The starting design is a helical minibinder of 83 residues that lays its first and third helices against a bacterial DUF86 domain-containing protein.

Target: MIIWRGQVLKEEIKARLVKHVAFLEEEIKDYAYFGQVTWNDYMANRSTRRDLERWIENIINSSIDIAKIILSSEGISLSDTYREVVLSLSLVKEFNNEEAEELSKWVRFRNIISHEYLDIKWTSMKRFIAETEQLYKRFLNNAKEYVKKKLQEDK

Starting design: HRRIRRVVQALVRELRREARNSPQPSIIQALIRLFEEEVDRLIERQERSGGSSSSESDFVDGILELMIAIIRAVRRLLRRERR

The two are predicted to dock like this:
């Protein structure tokens, strides 16, 4: 619970934001690893299936957590759904409408894949890997630019 | 640069809190001290340099990368203790 007053709250928020940025950067490094997982690997190995699902979840959830902190820091109200939270990033200078819309589409992806047949689930996860690497790399860079801006601001 | 020091101190407090459960907290504390020393060196260098806008941008980049590096190093050590 962060109920501290004034400058301590802002400083804790910035530190937490950097921690989420560091986490996302580490997860993004695994695109190459997961991109080389084959259908045979996926079918034969339950832990490989769990690792891939968890990794996608980690990327998506990290982007939501980062978005929540950025919006809160800008005084923008958090919407009731995570999709709308991520979409609201278009209100922040370092992000734009197209990026926010793409991110919001992938927010629902985690829930959709948990309910699919195994072959459809595999195809969907390969699509995530193929289509989102540059999206989340750009999001990470924009989040870093936001952090750097906030480290420079005078209070 | 007092504000950057305060953000760094907030991060250090969080990392020390995470390290409380480590069976080897002295290693994590030593890493945190090295991080703090490197932050101080960057701040002192920036204060001598006169503060051009490109110098300030490089300084802020360096601070952020140090913060990311210490977060990852501490997390890596905490994960290794679970093996």
């Amino acid at each position: 619970m962060i109920i501290w007053r004034g400058q301590v709250l802002k400083e804790e928020i910035k530190a937490r934001l950097v921690k989420h940025v560091a986490f996302l950067e580490e997860e993004i490094k695994d695109y190459a690893y997961f991109g080389q997982v084959t259908w045979n690997d996926y079918m034969a190995n339950r832990s490989t299936r769990r690792d891939l699902e968890r990794w996608i979840e980690n990327i998506i959830n990290s982007s939501i957590d980062i978005a929540k902190i950025i919006l809160s820091s800008e005084g923008i109200s958090l919407s009731d759904t995570y999709r709308e939270v991520v979409l609201s990033l278009s209100l922040v200078k370092e992000f734009n409408n197209e990026e926010a819309e793409e991110l919001s589409k992938w927010v629902r992806f985690r829930n959709i894949i948990s309910h699919e047949y195994l072959d459809i689930k595999w195809t969907s996860m390969k699509r995530f890997i193929a289509e989102t690497e540059q999206l989340y790399k750009r999001f990470l860079n924009n989040a870093k630019e936001y952090v750097k801006k906030k480290l420079q601001e005078d209070k | 640069h007092r504000r950057i020091r305060r953000v760094v101190q907030a991060l250090v407090r969080e990392l020390r809190r995470e390290a409380r459960n480590s069976p080897q907290p002295s290693i994590i504390q030593a890493l945190i001290r090295l991080f703090e020393e490197e932050v101080d060196r960057l701040i002192e260098r920036q204060e001598r340099s006169g503060g051009s806008s490109s110098s300030e941008s490089d300084f802020v980049d360096g601070i952020l990368e140090l913060m990311i590096a210490i977060i990852r190093a501490v997390r890596r050590l905490l994960r290794r203790e679970r093996r």

Binder helix 1 runs along the target from Glu11 to Lys19, with the binder's Glu14 and Glu18 both pairing with Lys19. Helix 3 sets Leu64, Met67, Ile68 and Ile71 on a patch around target Val18 and Ala22, flanked by charged residues. All structures and binding effects here are computed, not measured.

## Design 1: position 10

In simulations of the complex, p.Ala10Leu binds less favorably than the starting design, our first incumbent. Leucine meets the same target residues as alanine, Glu11 and Glu12, while binder Arg6 loses its salt bridge to Glu11. A bulky nonpolar group probably suits this acidic spot poorly, and alanine stays.

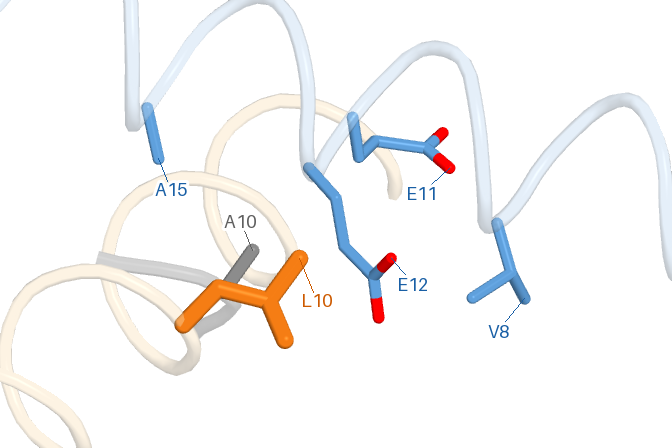
The p.Ala10Leu change near target Glu11 and Glu12, with the old side chain gray, the new one orange and target residues blue. These views use one predicted model apiece and draw its polar contacts as dashes; some don't hold up in repeat predictions, and the text doesn't count them.

## Design 2: positions 68 and 76

When p.Ile68Thr/p.Arg76Lys is applied, binding is predicted to weaken. Threonine still rests on target Ala22, but lysine gives up arginine's faint contact with Glu26. Binder Leu64 also slips off Val18 and Lys144, and Arg72 loses Glu25. A smaller, polar residue may loosen the hydrophobic patch, though the changes cannot be separated. Neither is kept.

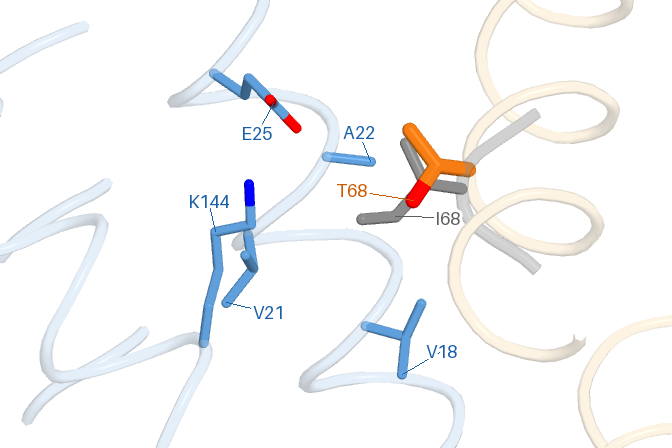
The p.Ile68Thr change beside target Val18, Ala22 and Glu25.

## Design 3: positions 6 and 75

For p.Arg6Lys/p.Arg75Asp, predicted affinity stays about level. Lysine lies against target Glu11 without arginine's salt bridge, and aspartate abandons both Phe23 and the hydrogen bond to the Lys19 backbone. These contacts seem dispensable here, but the incumbent stands.

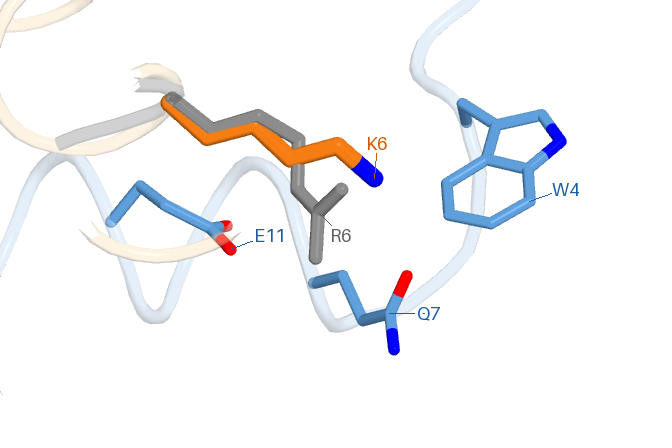
The p.Arg6Lys change near target Gln7 and Glu11.

## Design 4: position 72

If we introduce p.Arg72Gln, we see tighter modelled binding. Arginine bridged to target Glu25 and Glu26, but also brought its charge close to Lys29. Glutamine packs against Ala22 and Glu26 and hydrogen-bonds to Glu25 and the Ala22 backbone, although binder Arg75 loses its backbone bond to Lys19. A neutral amide plausibly keeps polar partners on this mixed-charge surface while escaping the repulsion. This becomes the incumbent.

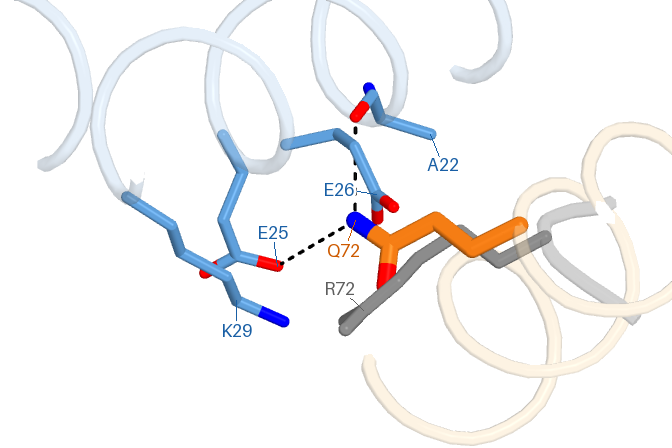
The p.Arg72Gln change among target Ala22, Glu25, Glu26 and Lys29.

## Design 5: position 60

The p.Val60Ile change yields a binder expected to grip about as firmly as the incumbent. Both branched side chains sit against target Lys148, Leu151 and Gln152, so the extra carbon finds no new partner. Valine remains.

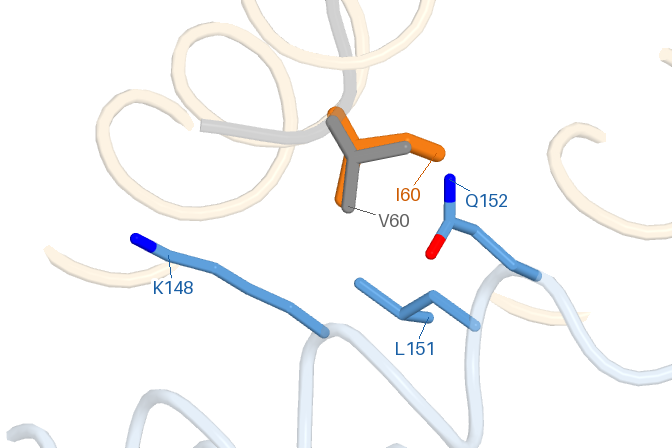
The p.Val60Ile change beside target Lys148, Leu151 and Gln152.

## Design 6: position 14

Simulated with the target, p.Glu14Gln binds about as favorably as the incumbent. Glutamate lay against target Lys19 and formed a salt bridge; glutamine instead hydrogen-bonds to the side chain and backbone of Glu12. One polar interaction may simply pay for the other, and the change is dropped.

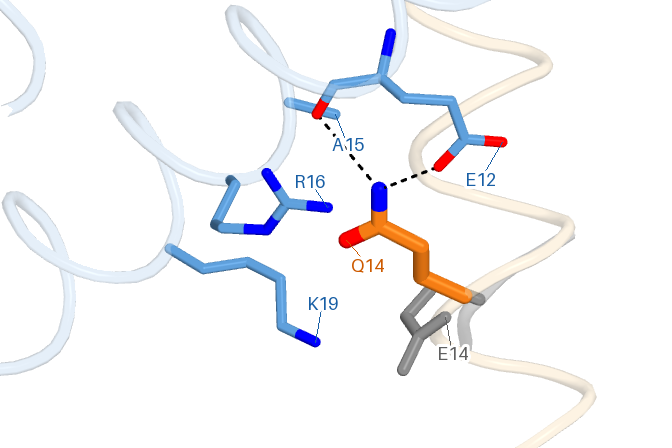
The p.Glu14Gln change near target Glu12 and Lys19.

## Design 7: positions 4 and 75

With p.Ile4Val/p.Arg75Gln applied, predicted binding holds roughly steady. Valine only grazes target Leu151, where isoleucine made proper contact, and glutamine trades arginine's seat on Phe23 for a light touch on Lys19 and Phe23. Both contacts look peripheral, and neither change is retained.

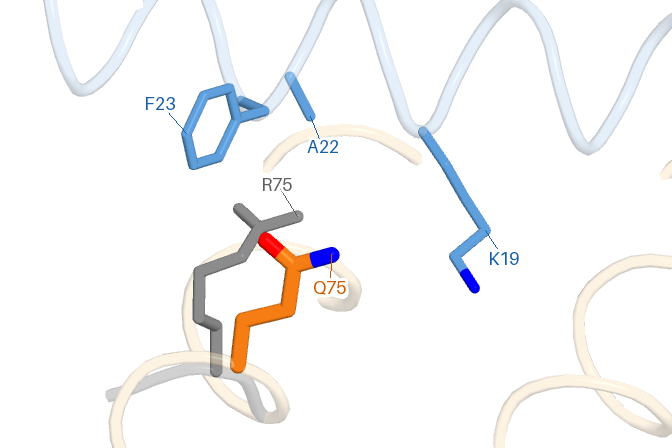
The p.Arg75Gln change near target Lys19, Ala22 and Phe23.

## Design 8: position 71

For p.Ile71Ala, computed affinity is about the same as the incumbent's. Isoleucine covered target Val18, Lys19 and Ala22, whereas alanine scarcely reaches the last two. Binder Met67 picks up Leu151, which may compensate, but the contacts do not fully explain the tolerance. Isoleucine stays.

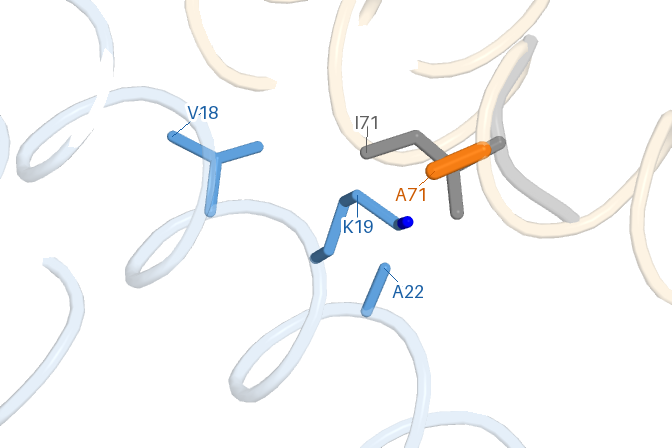
The p.Ile71Ala change opposite target Val18, Lys19 and Ala22.

## Design 9: position 71 again

If we introduce p.Ile71Val, the model shows steady binding. Valine keeps target Lys19 and Ala22 but lets go of Val18, as does binder Leu64, while Met67 again gains Leu151. Side-chain bulk at 71 apparently matters little, and the incumbent continues.

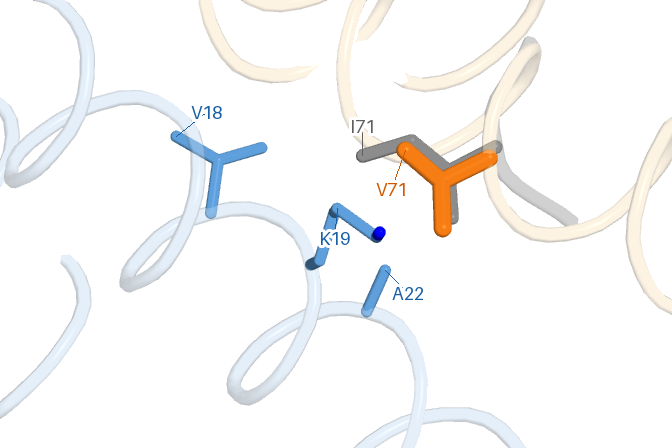
The p.Ile71Val change opposite target Val18, Lys19 and Ala22.

## Design 10: position 75

On its own, p.Arg75Gln gives a binder predicted to hold about as firmly as the incumbent. Arginine rested on target Phe23 and glutamine merely brushes it, which supports the idea that this contact contributes little. Arginine remains.

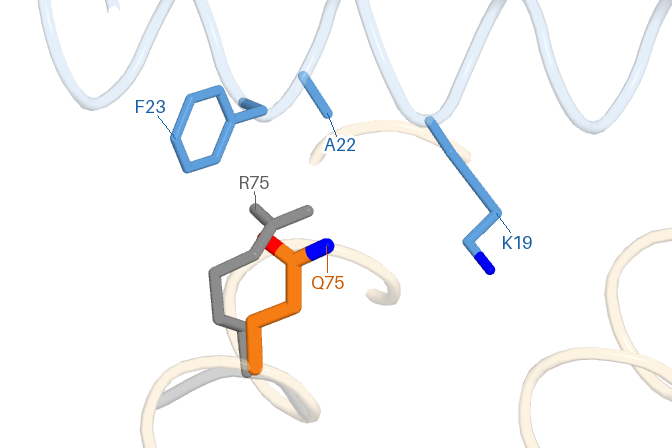
The p.Arg75Gln change beside target Phe23.

## Design 11: positions 61 and 76

In simulations, p.Asp61Asn/p.Arg76Gln binds about as well as the incumbent. Salt bridges to target Lys148 and Glu26, respectively, become hydrogen bonds to the same partners. Position 76 also stops placing a positive charge near Lys29, and binder Arg75 takes up a bridge to Glu26. The exchanges may balance; neither change goes forward.

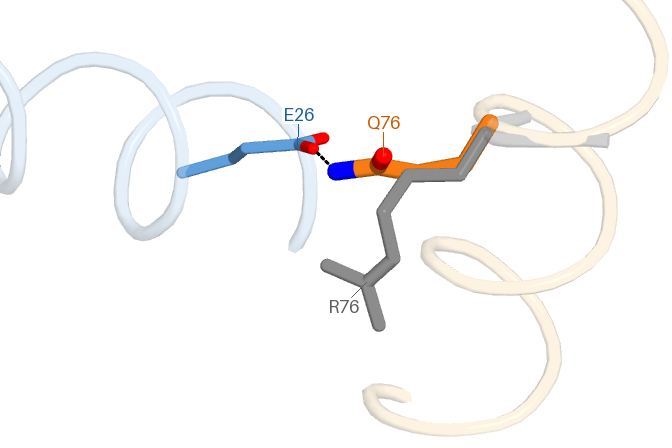
The p.Arg76Gln change beside target Glu26.

## Design 12: positions 64 and 72

When p.Leu64Ala/p.Gln72Met is applied, predicted binding weakens sharply. Leucine tied together two target helices, touching Val18 on one and Lys144, Val147 and Lys148 on the other; alanine only skims Leu151. Methionine lies on Glu25 and Glu26 without glutamine's hydrogen bonds, and binder Glu65 loses its bridge to Lys144. Either the emptied hydrophobic site or the missing amide could be responsible, and both changes are discarded.

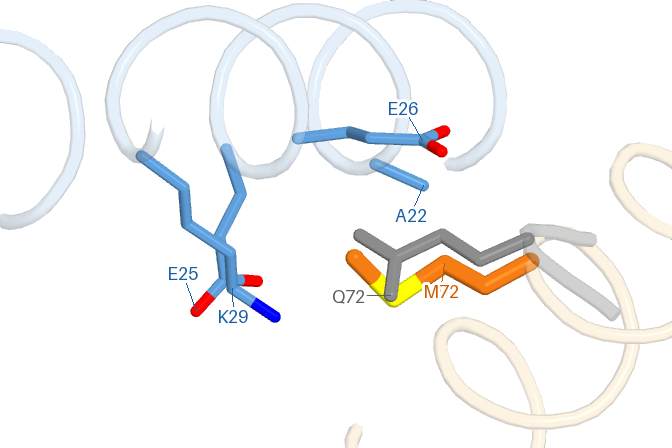
The p.Gln72Met change among target Ala22, Glu25, Glu26 and Lys29.

## Design 13: positions 3 and 60

For p.Arg3His/p.Val60Ile, predicted affinity rises. In the incumbent, Arg3 just leans on target Asp154. Histidine nestles among Glu11, Lys14, Glu153 and Asp154, hydrogen-bonding to the first two and to the Glu153 backbone. Its largely neutral ring can both donate and accept, which should suit adjacent acidic and basic groups. Ile60 keeps valine's partners and made no clear difference alone, so histidine is the likely source of the gain. Both changes pass into the new incumbent.

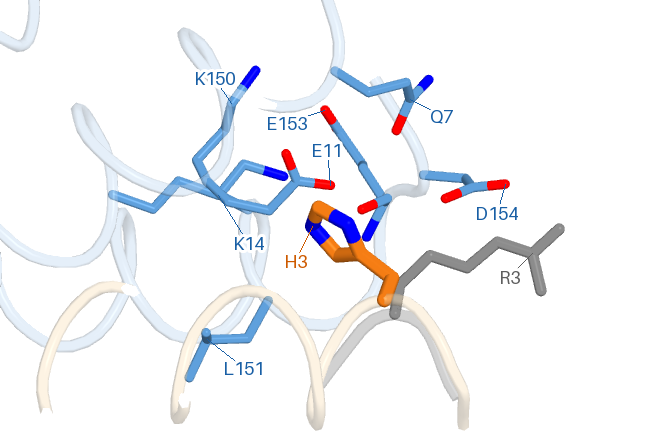
The p.Arg3His change among target Glu11, Lys14, Glu153 and Asp154.

## Design 14: positions 63 and 68

If we introduce p.Ile63Met/p.Ile68Arg, modelled binding is much looser. Methionine loses isoleucine's marginal touch on target Leu151. Arginine keeps Ala22 and adds a salt bridge to Glu25, yet binder Leu64 leaves Val18 and His3 loses its bond to the Glu153 backbone. A long charged group may disturb the hydrophobic patch, though methionine could share the blame. Neither is kept.

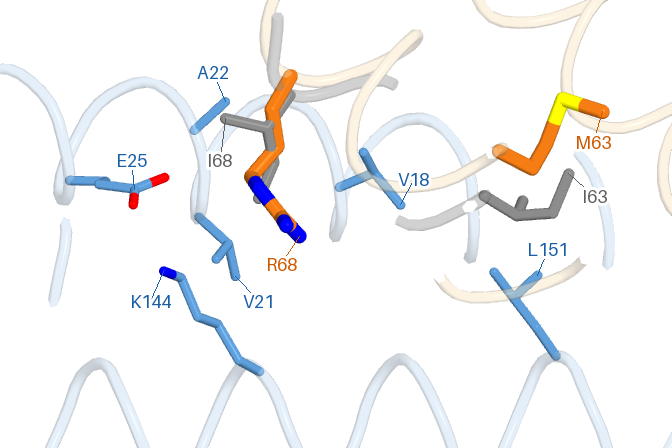
The p.Ile63Met/p.Ile68Arg changes near target Ala22, Glu25 and Leu151.

## Design 15: positions 18 and 75

The p.Glu18Asp/p.Arg75Leu pair yields a binder predicted to grip far less firmly. Glutamate had bridged to target Lys19 and arginine had rested on Phe23, but the variant cannot be placed reliably on the target, so there are no new contacts to explain the loss. The incumbent stands.

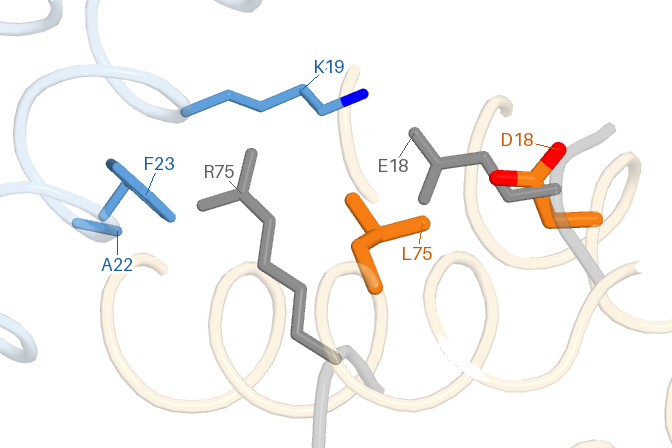
The p.Glu18Asp/p.Arg75Leu variant laid onto the incumbent's pose, near target Lys19 and Phe23.

## Design 16: positions 60 and 65

In the simulated complex, p.Ile60Leu/p.Glu65Asp binds about as favorably as the incumbent. Leucine keeps target Lys148 and Gln152 but releases Leu151, which binder Ile4 picks up. The shorter aspartate loses both the bridge to Lys144 and the unfavorable approach to Glu25, perhaps an even trade. Neither change is adopted.

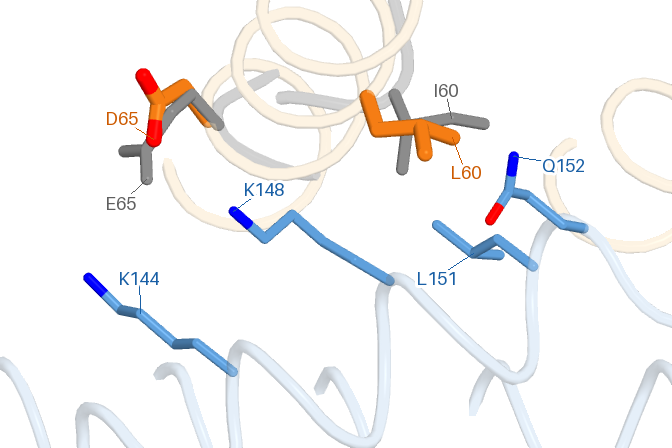
The p.Ile60Leu/p.Glu65Asp changes near target Lys144, Lys148, Leu151 and Gln152.

## Design 17: positions 18 and 40

When p.Glu18Asp/p.Asp40Glu is applied, predicted binding persists about unchanged, and the incumbent stays. Aspartate preserves the salt bridge to target Lys19, and position 40, on helix 2, makes no lasting target contact either way. Since Asp18 is tolerated here, the loss in design 15 may stem from Leu75 or from that particular pairing.

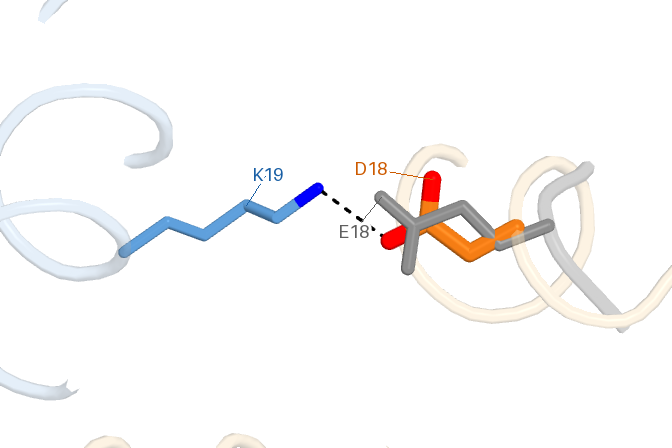
The p.Glu18Asp change beside target Lys19.

## What the target favors

The best design is design 13, carrying p.Arg3His/p.Val60Ile/p.Arg72Gln. It is predicted to bind far better than the start, with a confidently modelled interface.

Final design: HRHIRRVVQALVRELRREARNSPQPSIIQALIRLFEEEVDRLIERQERSGGSSSSESDFIDGILELMIAIIQAVRRLLRRERR

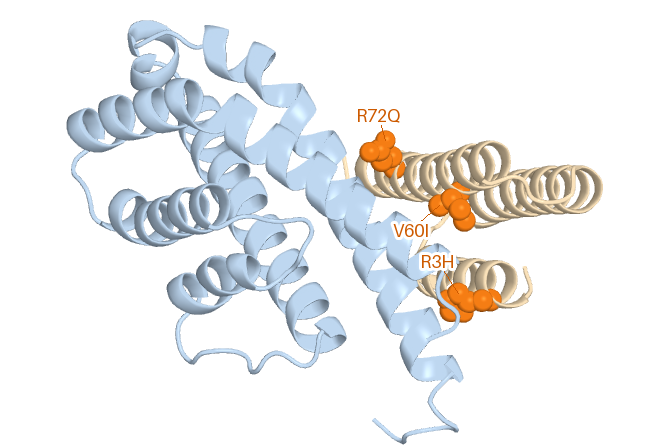
The final complex, with the target pale blue, the binder pale orange and side chains that differ from the start as orange spheres.

The predictions favor neutral hydrogen-bonding side chains where the target mixes its charges: histidine at binder position 3, facing Glu11 and Lys14, and glutamine at 72, facing Glu25 and Glu26 near Lys29. Between them, binder Leu64 and Ile68 appear to carry the hydrophobic contact around target Val18, Ala22 and Val147, although both were changed only in pairs. Position 10 does better small, position 60 accepts valine, isoleucine or leucine, and 71 can shrink to alanine. Either acid at 18 reaches target Lys19, while several salt bridges elsewhere seem replaceable.

The predictions argue against leucine at binder position 10 and, less certainly, against alanine at 64, threonine or arginine at 68, methionine at 72 and leucine at 75, a position that tolerates the polar residues tried.